The starting design is a helical minibinder of 92 residues, and the model finds no reliable way to seat it on its target, a carrier domain-containing protein from Chloroflexota. Every structure and binding verdict here is a prediction drawn from a modelled interface, not a measurement.

Target sequence: MDKQQIVDKVVQTVAEIQEASGRSAVGIGLSTRPVGGLEDFDSLNGVEATVMLSESLGVNIPEDCNPFISKDGKRALSVGEIADTISTYIGSEALVR

Starting design: SELRELAEAFKEARREAEKSPEYREARKELRETGGSPEVSAKVWALLIQSLSTERAVELLYRNAKANFPPGSPMVRVIDVAYEQRLAVLAAQ

Structure prediction before any mutation:
Amino acid sequence: MDKQQIVDKVVQTVAEIQEASGRSAVGIGLSTRPVGGLEDFDSLNGVEATVMLSESLGVNIPEDCNPFISKDGKRALSVGEIADTISTYIGSEALVR
Amino acid sequence: SELRELAEAFKEARREAEKSPEYREARKELRETGGSPEVSAKVWALLIQSLSTERAVELLYRNAKANFPPGSPMVRVIDVAYEQRLAVLAAQ
């Protein structure tokens, strides 16, 4: 799975959360920082999105990892950065039979 | 699969939590306080209490704790919610 496919899934997942909450999903792209950059999208929404992405992409994202936030917890990641982070887990052979 | 069960548990928990006035008020308070750690811990605890599987509870518990200093009041709130929810699920 290439990075563009991961980016598309991230955008789709973030958009689904915004739409389910009655919020706008327009204009989500590579430079978007969902946490803090989208209306009412917070780190809890990031955990929800991470679980949704784990299922849709078939990857095992570590339980102490939130790819929507930097490792030091001080900076929200852009969609492009989130996709980069997720791509590191795809190589981990996280699939379950 | 375990991954599919986790995703479904989170989707269901979010739907149930969004129906709760307590959860909605806590989310509102979190915005109004600019992300108060105490209010944040309450929001995490409420979602933990909505999860339907032990595996999803464990996942959210570990994520929630990572946001706070070890031994803090926030971690104690999360620990209590975790233990209570596991006990409820185990009794089923």

Each candidate is built on and compared with the current lead, the best design so far.

## Candidate 1

What does F10A, which removes an aromatic ring from binder helix 1, do?

Prediction: It ranks lower. Neither version has a dependable pose, so no particular contact explains the loss.

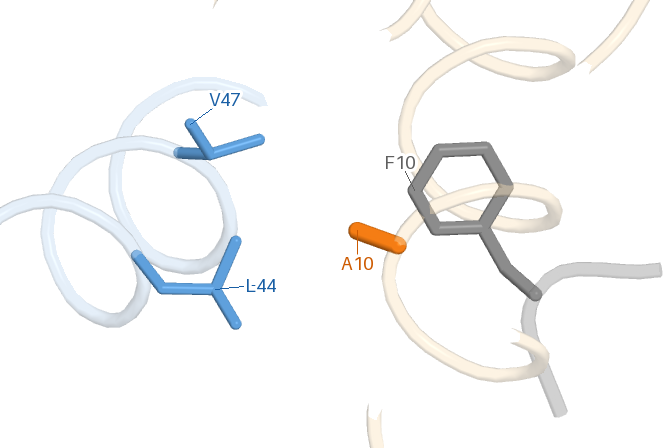
F10A near target Leu44 and Val47, with the old binder laid onto the new pose, the old side chain gray, the new one orange and target residues blue. In every panel, a dashed line is a polar contact in that particular model; the text follows the consensus of the predictions, so the two can differ.

## Candidate 2

How does R31Y, in helix 2, fare?

Prediction: It is predicted to bind more weakly. An aromatic ring replaces a positive charge, and the binder's placement stays uncertain.

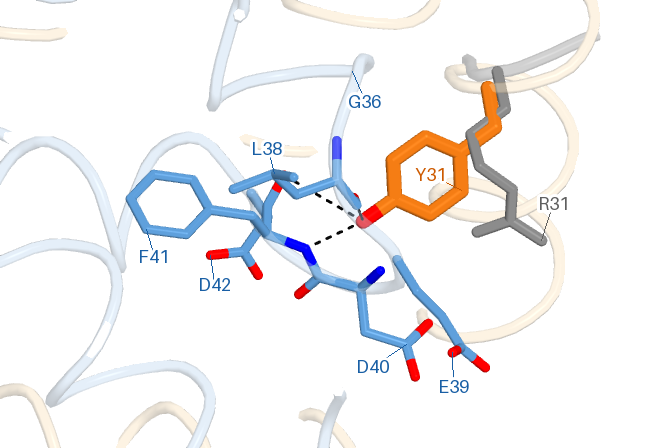
R31Y near target Glu39, Asp40, Phe41 and Asp42, with the old binder overlaid on the new pose.

## Candidate 3

What about R27L, one turn earlier?

Prediction: A predicted loss. Giving up a positive charge may be costly against this acidic target, though there is no settled pose to confirm it.

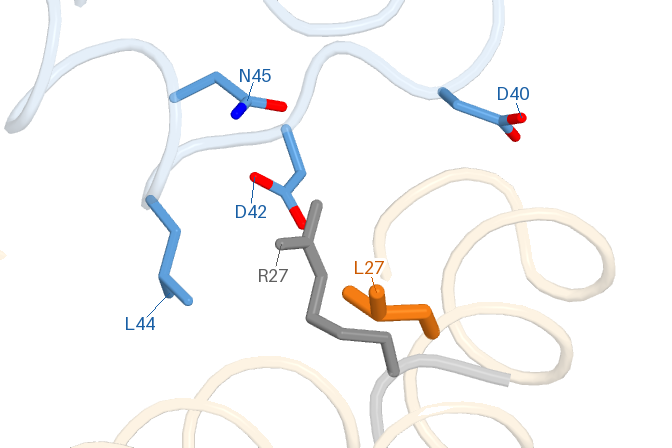
R27L with target Asp40, Asp42, Leu44 and Asn45.

## Candidate 4

What happens when F10R puts a charge in helix 1?

Prediction: The design is less likely to bind, by the model, and its position remains unresolved. Alanine and arginine both fall short here, hinting that the ring is useful.

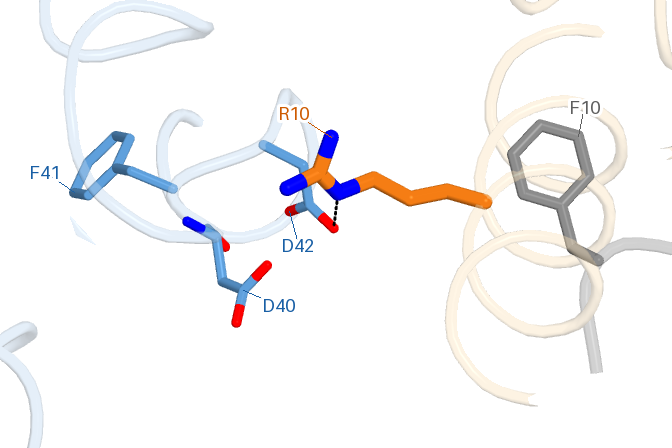
F10R near target Asp40, Phe41 and Asp42, with the old binder overlaid on the new pose.

## Candidate 5

Does L59V, which shortens a hydrophobic side chain in helix 4, matter?

Prediction: The ranking is about unchanged. A pose does emerge, with binder Val59 against target Glu63, but the substitution is not kept.

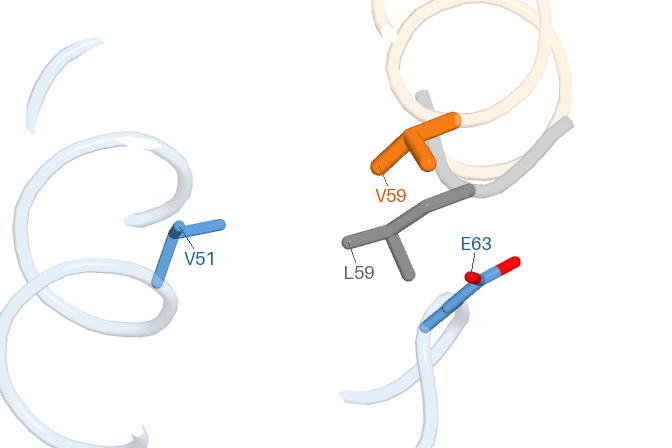
L59V with target Val51 and Glu63.

## Candidate 6

What comes of L3W+R62D, a larger side chain in helix 1 and a charge reversal in helix 4?

Prediction: Roughly a tie, so neither is kept. The binder now has a pose, in which its Trp3 lies against target Ser54, Glu55, Asn60 and Ile61 and hydrogen-bonds to Asn60. Binder Asp62 only grazes target Glu63. The substitutions could be neutral or could offset each other.

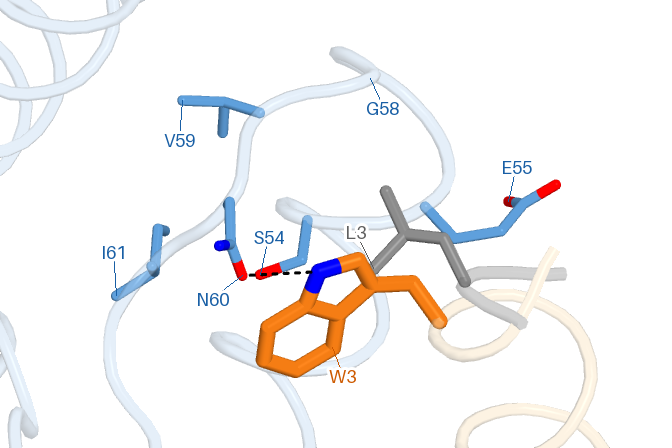
L3W with target Ser54, Glu55, Asn60 and Ile61.

## Candidate 7

How does L6Y, in helix 1, compare?

Prediction: It ranks lower. Tyrosine is bulkier and more polar than leucine, but without a trustworthy pose the cause stays open.

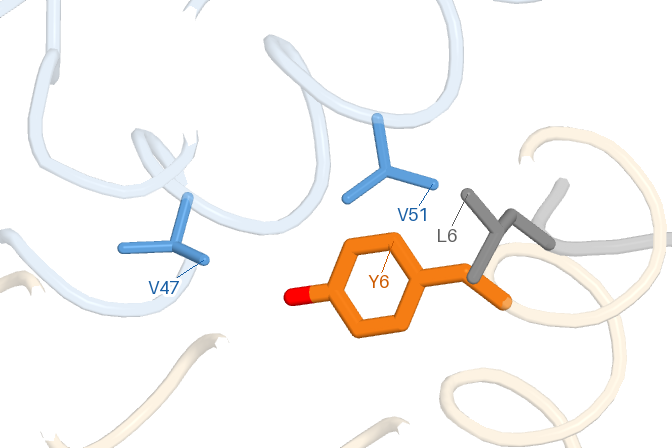
L6Y with target Val47 and Val51.

## Candidate 8

What if V43R+R62F adds a charge to helix 3 and trades one for a ring in helix 4?

Prediction: Weaker binding is predicted. The binder has no clear placement, and neither substitution can be singled out.

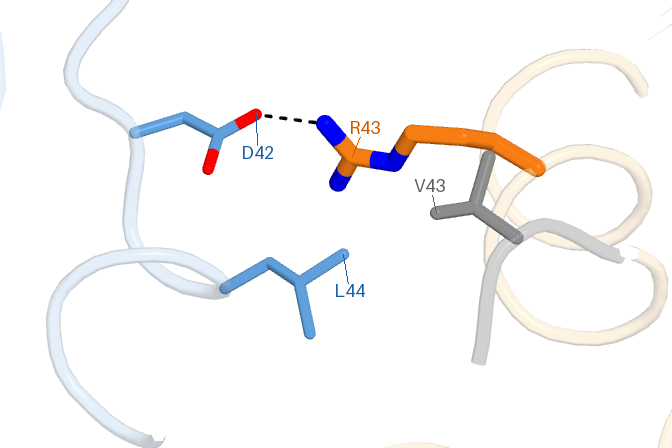
V43R with target Asp42 and Leu44.

## Candidate 9

What is the effect of A7D in helix 1?

Prediction: A predicted loss, with no reliable pose. Aspartate favors helices less than alanine does and adds negative charge against an acidic target, either of which might contribute.

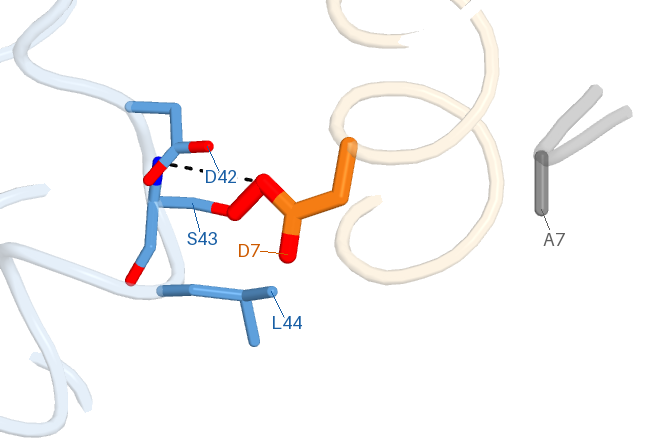
A7D near target Asp42, Ser43 and Leu44, with the old binder overlaid on the new pose.

## Candidate 10

Where does R27N, a neutral polar choice in helix 2, rank?

Prediction: Lower, and the docking remains uncertain. Asparagine, like leucine, removes the positive charge, which suggests that polarity alone is not enough here.

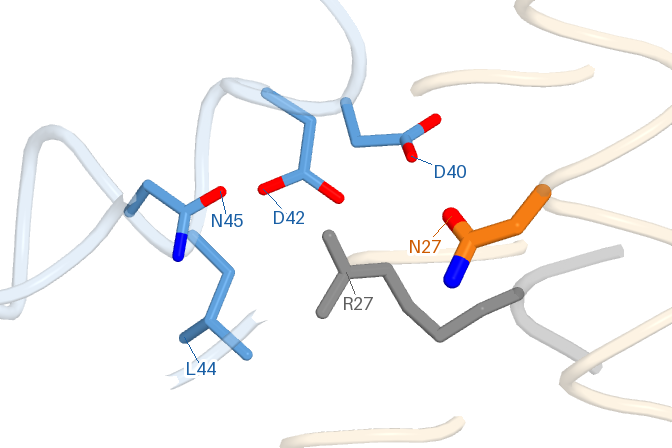
R27N with target Asp40, Asp42, Leu44 and Asn45.

## Candidate 11

And R31I, a branched hydrophobic residue in helix 2?

Prediction: Binding is less likely, by the model. No dependable contacts explain this, though both replacements of binder Arg31 sacrifice its charge.

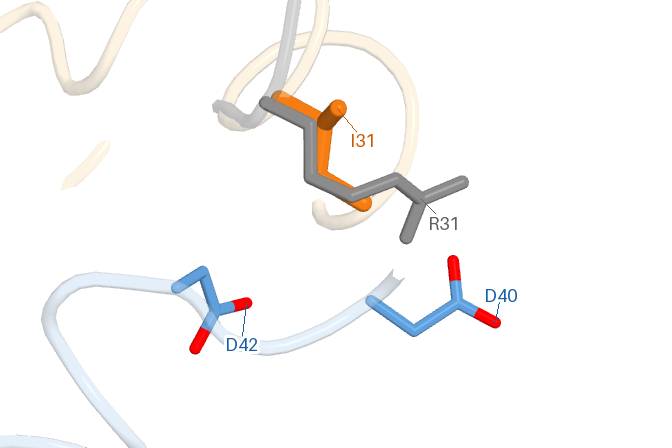
R31I near target Asp40 and Asp42, with the old binder overlaid on the new pose.

## Candidate 12

What does L3Q do near the start of helix 1?

Prediction: A large predicted gain, and this design replaces the start as the current lead. The previously unplaced binder now sits with its Gln3 against target Ser54 and Glu55, hydrogen-bonding to target Asn60 and the backbone of Val59. An amide can make bonds that leucine cannot, which plausibly suits this polar end of a target helix. Tryptophan also reached Asn60 without a gain, but it came paired with R62D.

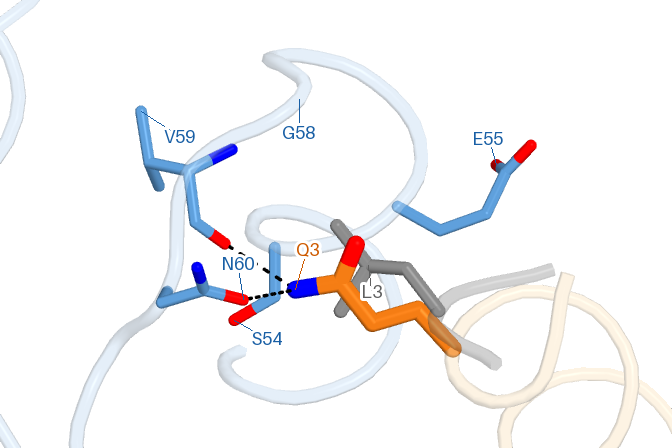
L3Q with target Ser54, Glu55, Val59 and Asn60.

## Candidate 13

How does R27K, which keeps the charge in helix 2, fare?

Prediction: The modelled interface deteriorates. Binder Lys27 retains arginine's salt bridge with target Asp42 but drops the hydrogen bond to Asn45, and the pose shifts. Binder Trp44 gains contact with target Ser43, and binder Arg55 and Leu59 with target Glu63. Helix 1, however, loses the Gln3 bond to the target backbone, along with the packing of its Leu6 and Phe10 against target Val51 and Leu44, respectively. Those losses appear to outweigh the gains.

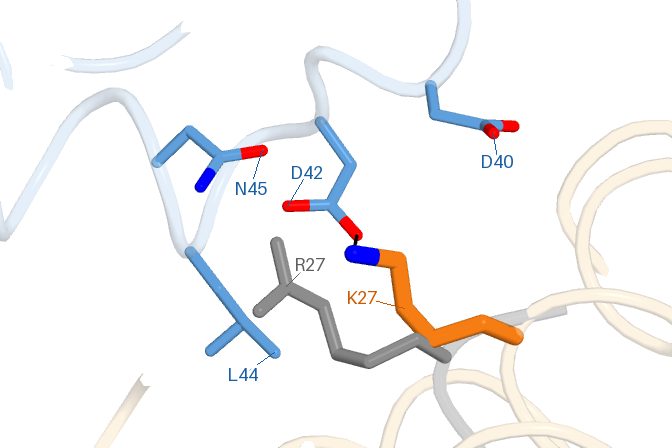
R27K with target Asp40, Asp42, Leu44 and Asn45.

## Candidate 14

What follows when N67Q lengthens an amide side chain in helix 4?

Prediction: The design is predicted to bind more tightly and becomes the current lead. Binder Asn67 hardly reaches target Val47, whereas Gln67 rests against it and hydrogen-bonds to the backbone of target Glu63. The extra methylene probably supplies the reach.

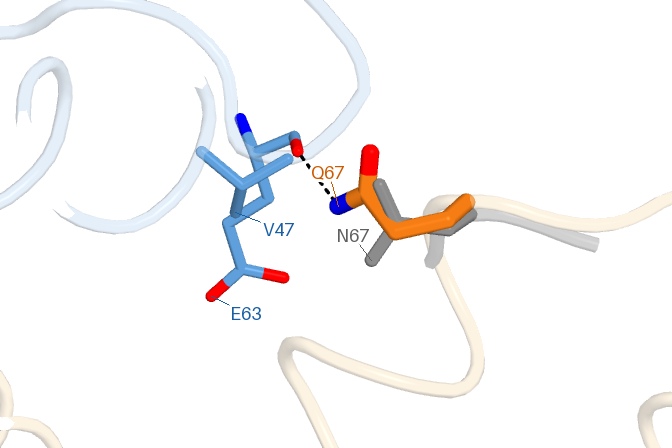
N67Q with target Val47 and Glu63.

## Candidate 15

What does A7F+R62Q, in helices 1 and 4, bring?

Prediction: A large predicted loss. Binder Ala7 just brushes target Val51, while Phe7 presses against target Met52. Binder Arg62 packs and forms a salt bridge with target Glu63, which Gln62 scarcely contacts. The added bulk, the lost charge pair or both could be responsible.

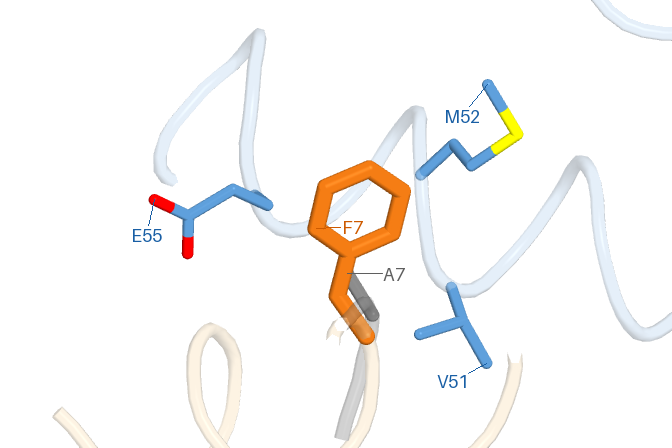
A7F with target Val51, Met52 and Glu55.

## Candidate 16

What happens when Y23F removes a hydroxyl from helix 2?

Prediction: The design ranks far lower and can no longer be placed reliably. Binder Tyr23 has no persistent target contact, so the contacts do not explain this. Its hydroxyl may support the binder's own fold.

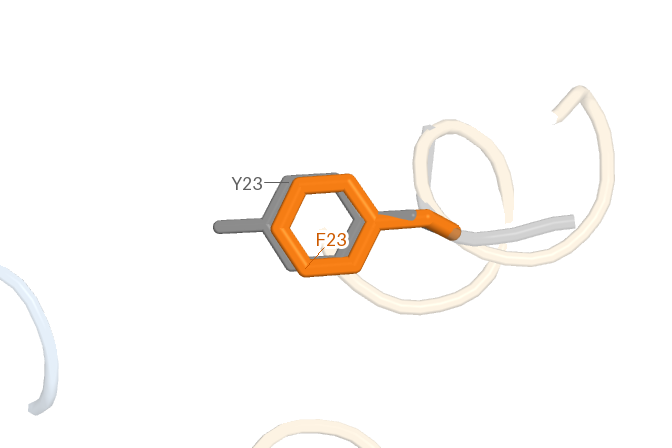
Y23F, with the variant laid onto the earlier design's pose and no target residue near enough to draw.

## Candidate 17

How does F10R in helix 1 behave with L3Q and N67Q in place?

Prediction: The modelled interface deteriorates sharply. Binder Phe10 lies against target Val47 and Glu48. Arg10 still meets Glu48 and hydrogen-bonds to the backbone of target Leu44, but leaves Val47, while binder Arg62 stops packing against target Glu63. A polar bond seems a poor exchange for covering a hydrophobic patch, consistent with both earlier losses at this position.

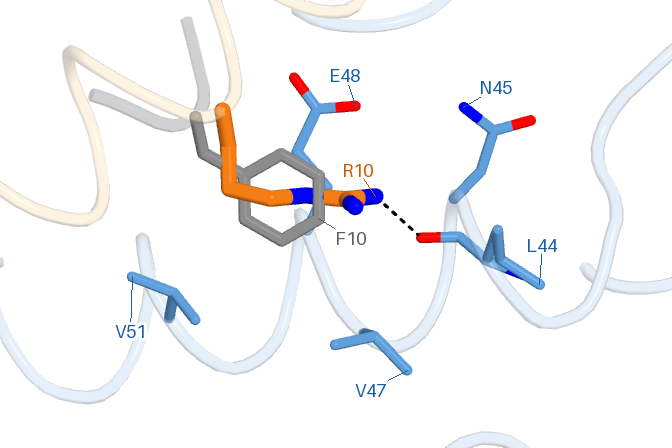
F10R with target Leu44, Val47, Glu48 and Val51.

## Candidate 18

What does R27K in helix 2 do now that the current lead carries N67Q?

Prediction: It ranks higher and is carried forward. Like arginine, binder Lys27 forms a salt bridge with target Asp42, hydrogen-bonds to target Asn45 and the Asp40 backbone, and sits near the target's like-charged Arg23. It also packs against Asp42, although binder Arg62 loses its packing with target Glu63. Lysine may simply fit this pose more snugly. Since the same substitution ranks lower without N67Q, its value depends on the rest of the binder.

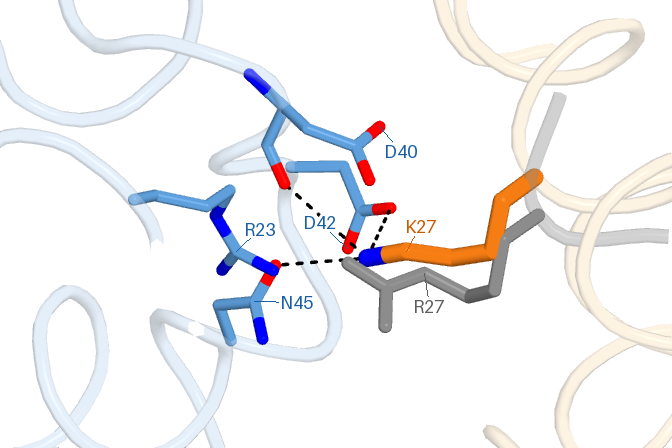
R27K with target Arg23, Asp40, Asp42 and Asn45.

## Candidate 19

What results from K11R+L59Y, in helices 1 and 4?

Prediction: A predicted gain, and both are kept. Binder Lys11 only skims target Glu48, whereas Arg11 lies along it and forms a salt bridge. Binder Leu59 has no lasting target contact, but the larger Tyr59 reaches target Val47, Val51 and Glu63. Charge pairing and hydrophobic cover may both help, though their shares cannot be separated.

The pose also shifts. Binder Ser1 gains a hydrogen bond to target Glu55, binder Phe10 meets target Leu44, and binder Gln3 trades target Ser54 for Val51. Binder Arg4 and Arg14 lose their packing against target Glu55 and Glu48, respectively.

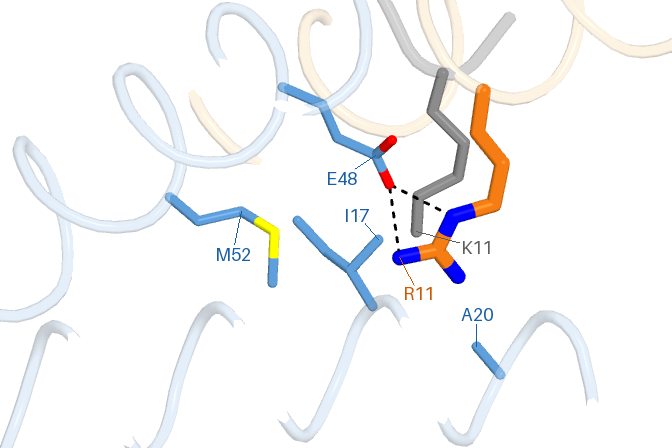
K11R near target Ile17, Ala20, Glu48 and Met52, with the old binder overlaid on the new pose.

## What does this target want from a binder?

The best design is candidate 19, carrying L3Q+K11R+R27K+L59Y+N67Q. It ranks far higher than the start, and its interface is predicted with confidence.

Final sequence: SEQRELAEAFREARREAEKSPEYREAKKELRETGGSPEVSAKVWALLIQSLSTERAVEYLYRNAKAQFPPGSPMVRVIDVAYEQRLAVLAAQ

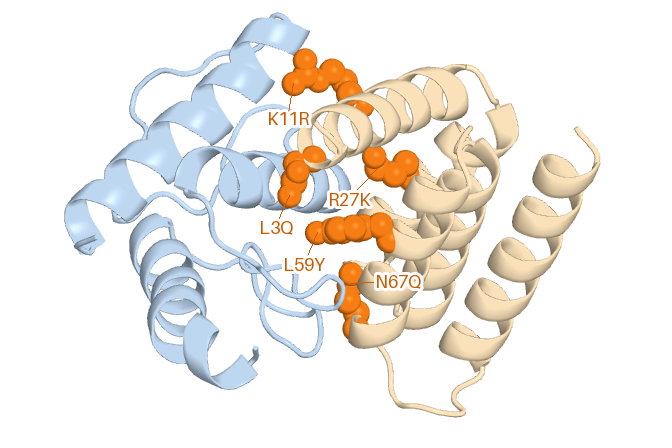
The whole final complex, with the target pale blue, the binder pale orange and side chains that differ from the start as orange spheres.

The predictions favor hydrophobic and aromatic cover over target Leu44, Val47 and Val51, supplied by binder Leu6, Phe10, Trp44, Leu47, Tyr59 and Leu60. Around that patch they favor positive side chains facing the target's acids: binder Arg4 with Glu55, Arg11 with Glu48, Arg14 with Asp40 and Asp42, Lys27 with Asp42, and Arg55 with Glu63.

At the edges, glutamine is favored at binder positions 3 and 67. Both arrive with hydrogen bonds, but in the final pose they contribute packing, Gln3 against target Val51 and Glu55 and Gln67 against target Ile69. Binder Asn63 bonds to the target backbone at Glu63 and Cys65.

The predictions disfavor removing the binder's Phe10 ring, its Tyr23 hydroxyl or its positive charges at 27 and 31. They also disfavor L6Y, A7D and the pairs V43R+R62F and A7F+R62Q. A conservative substitution such as R27K is worth testing again once the rest of the interface has changed.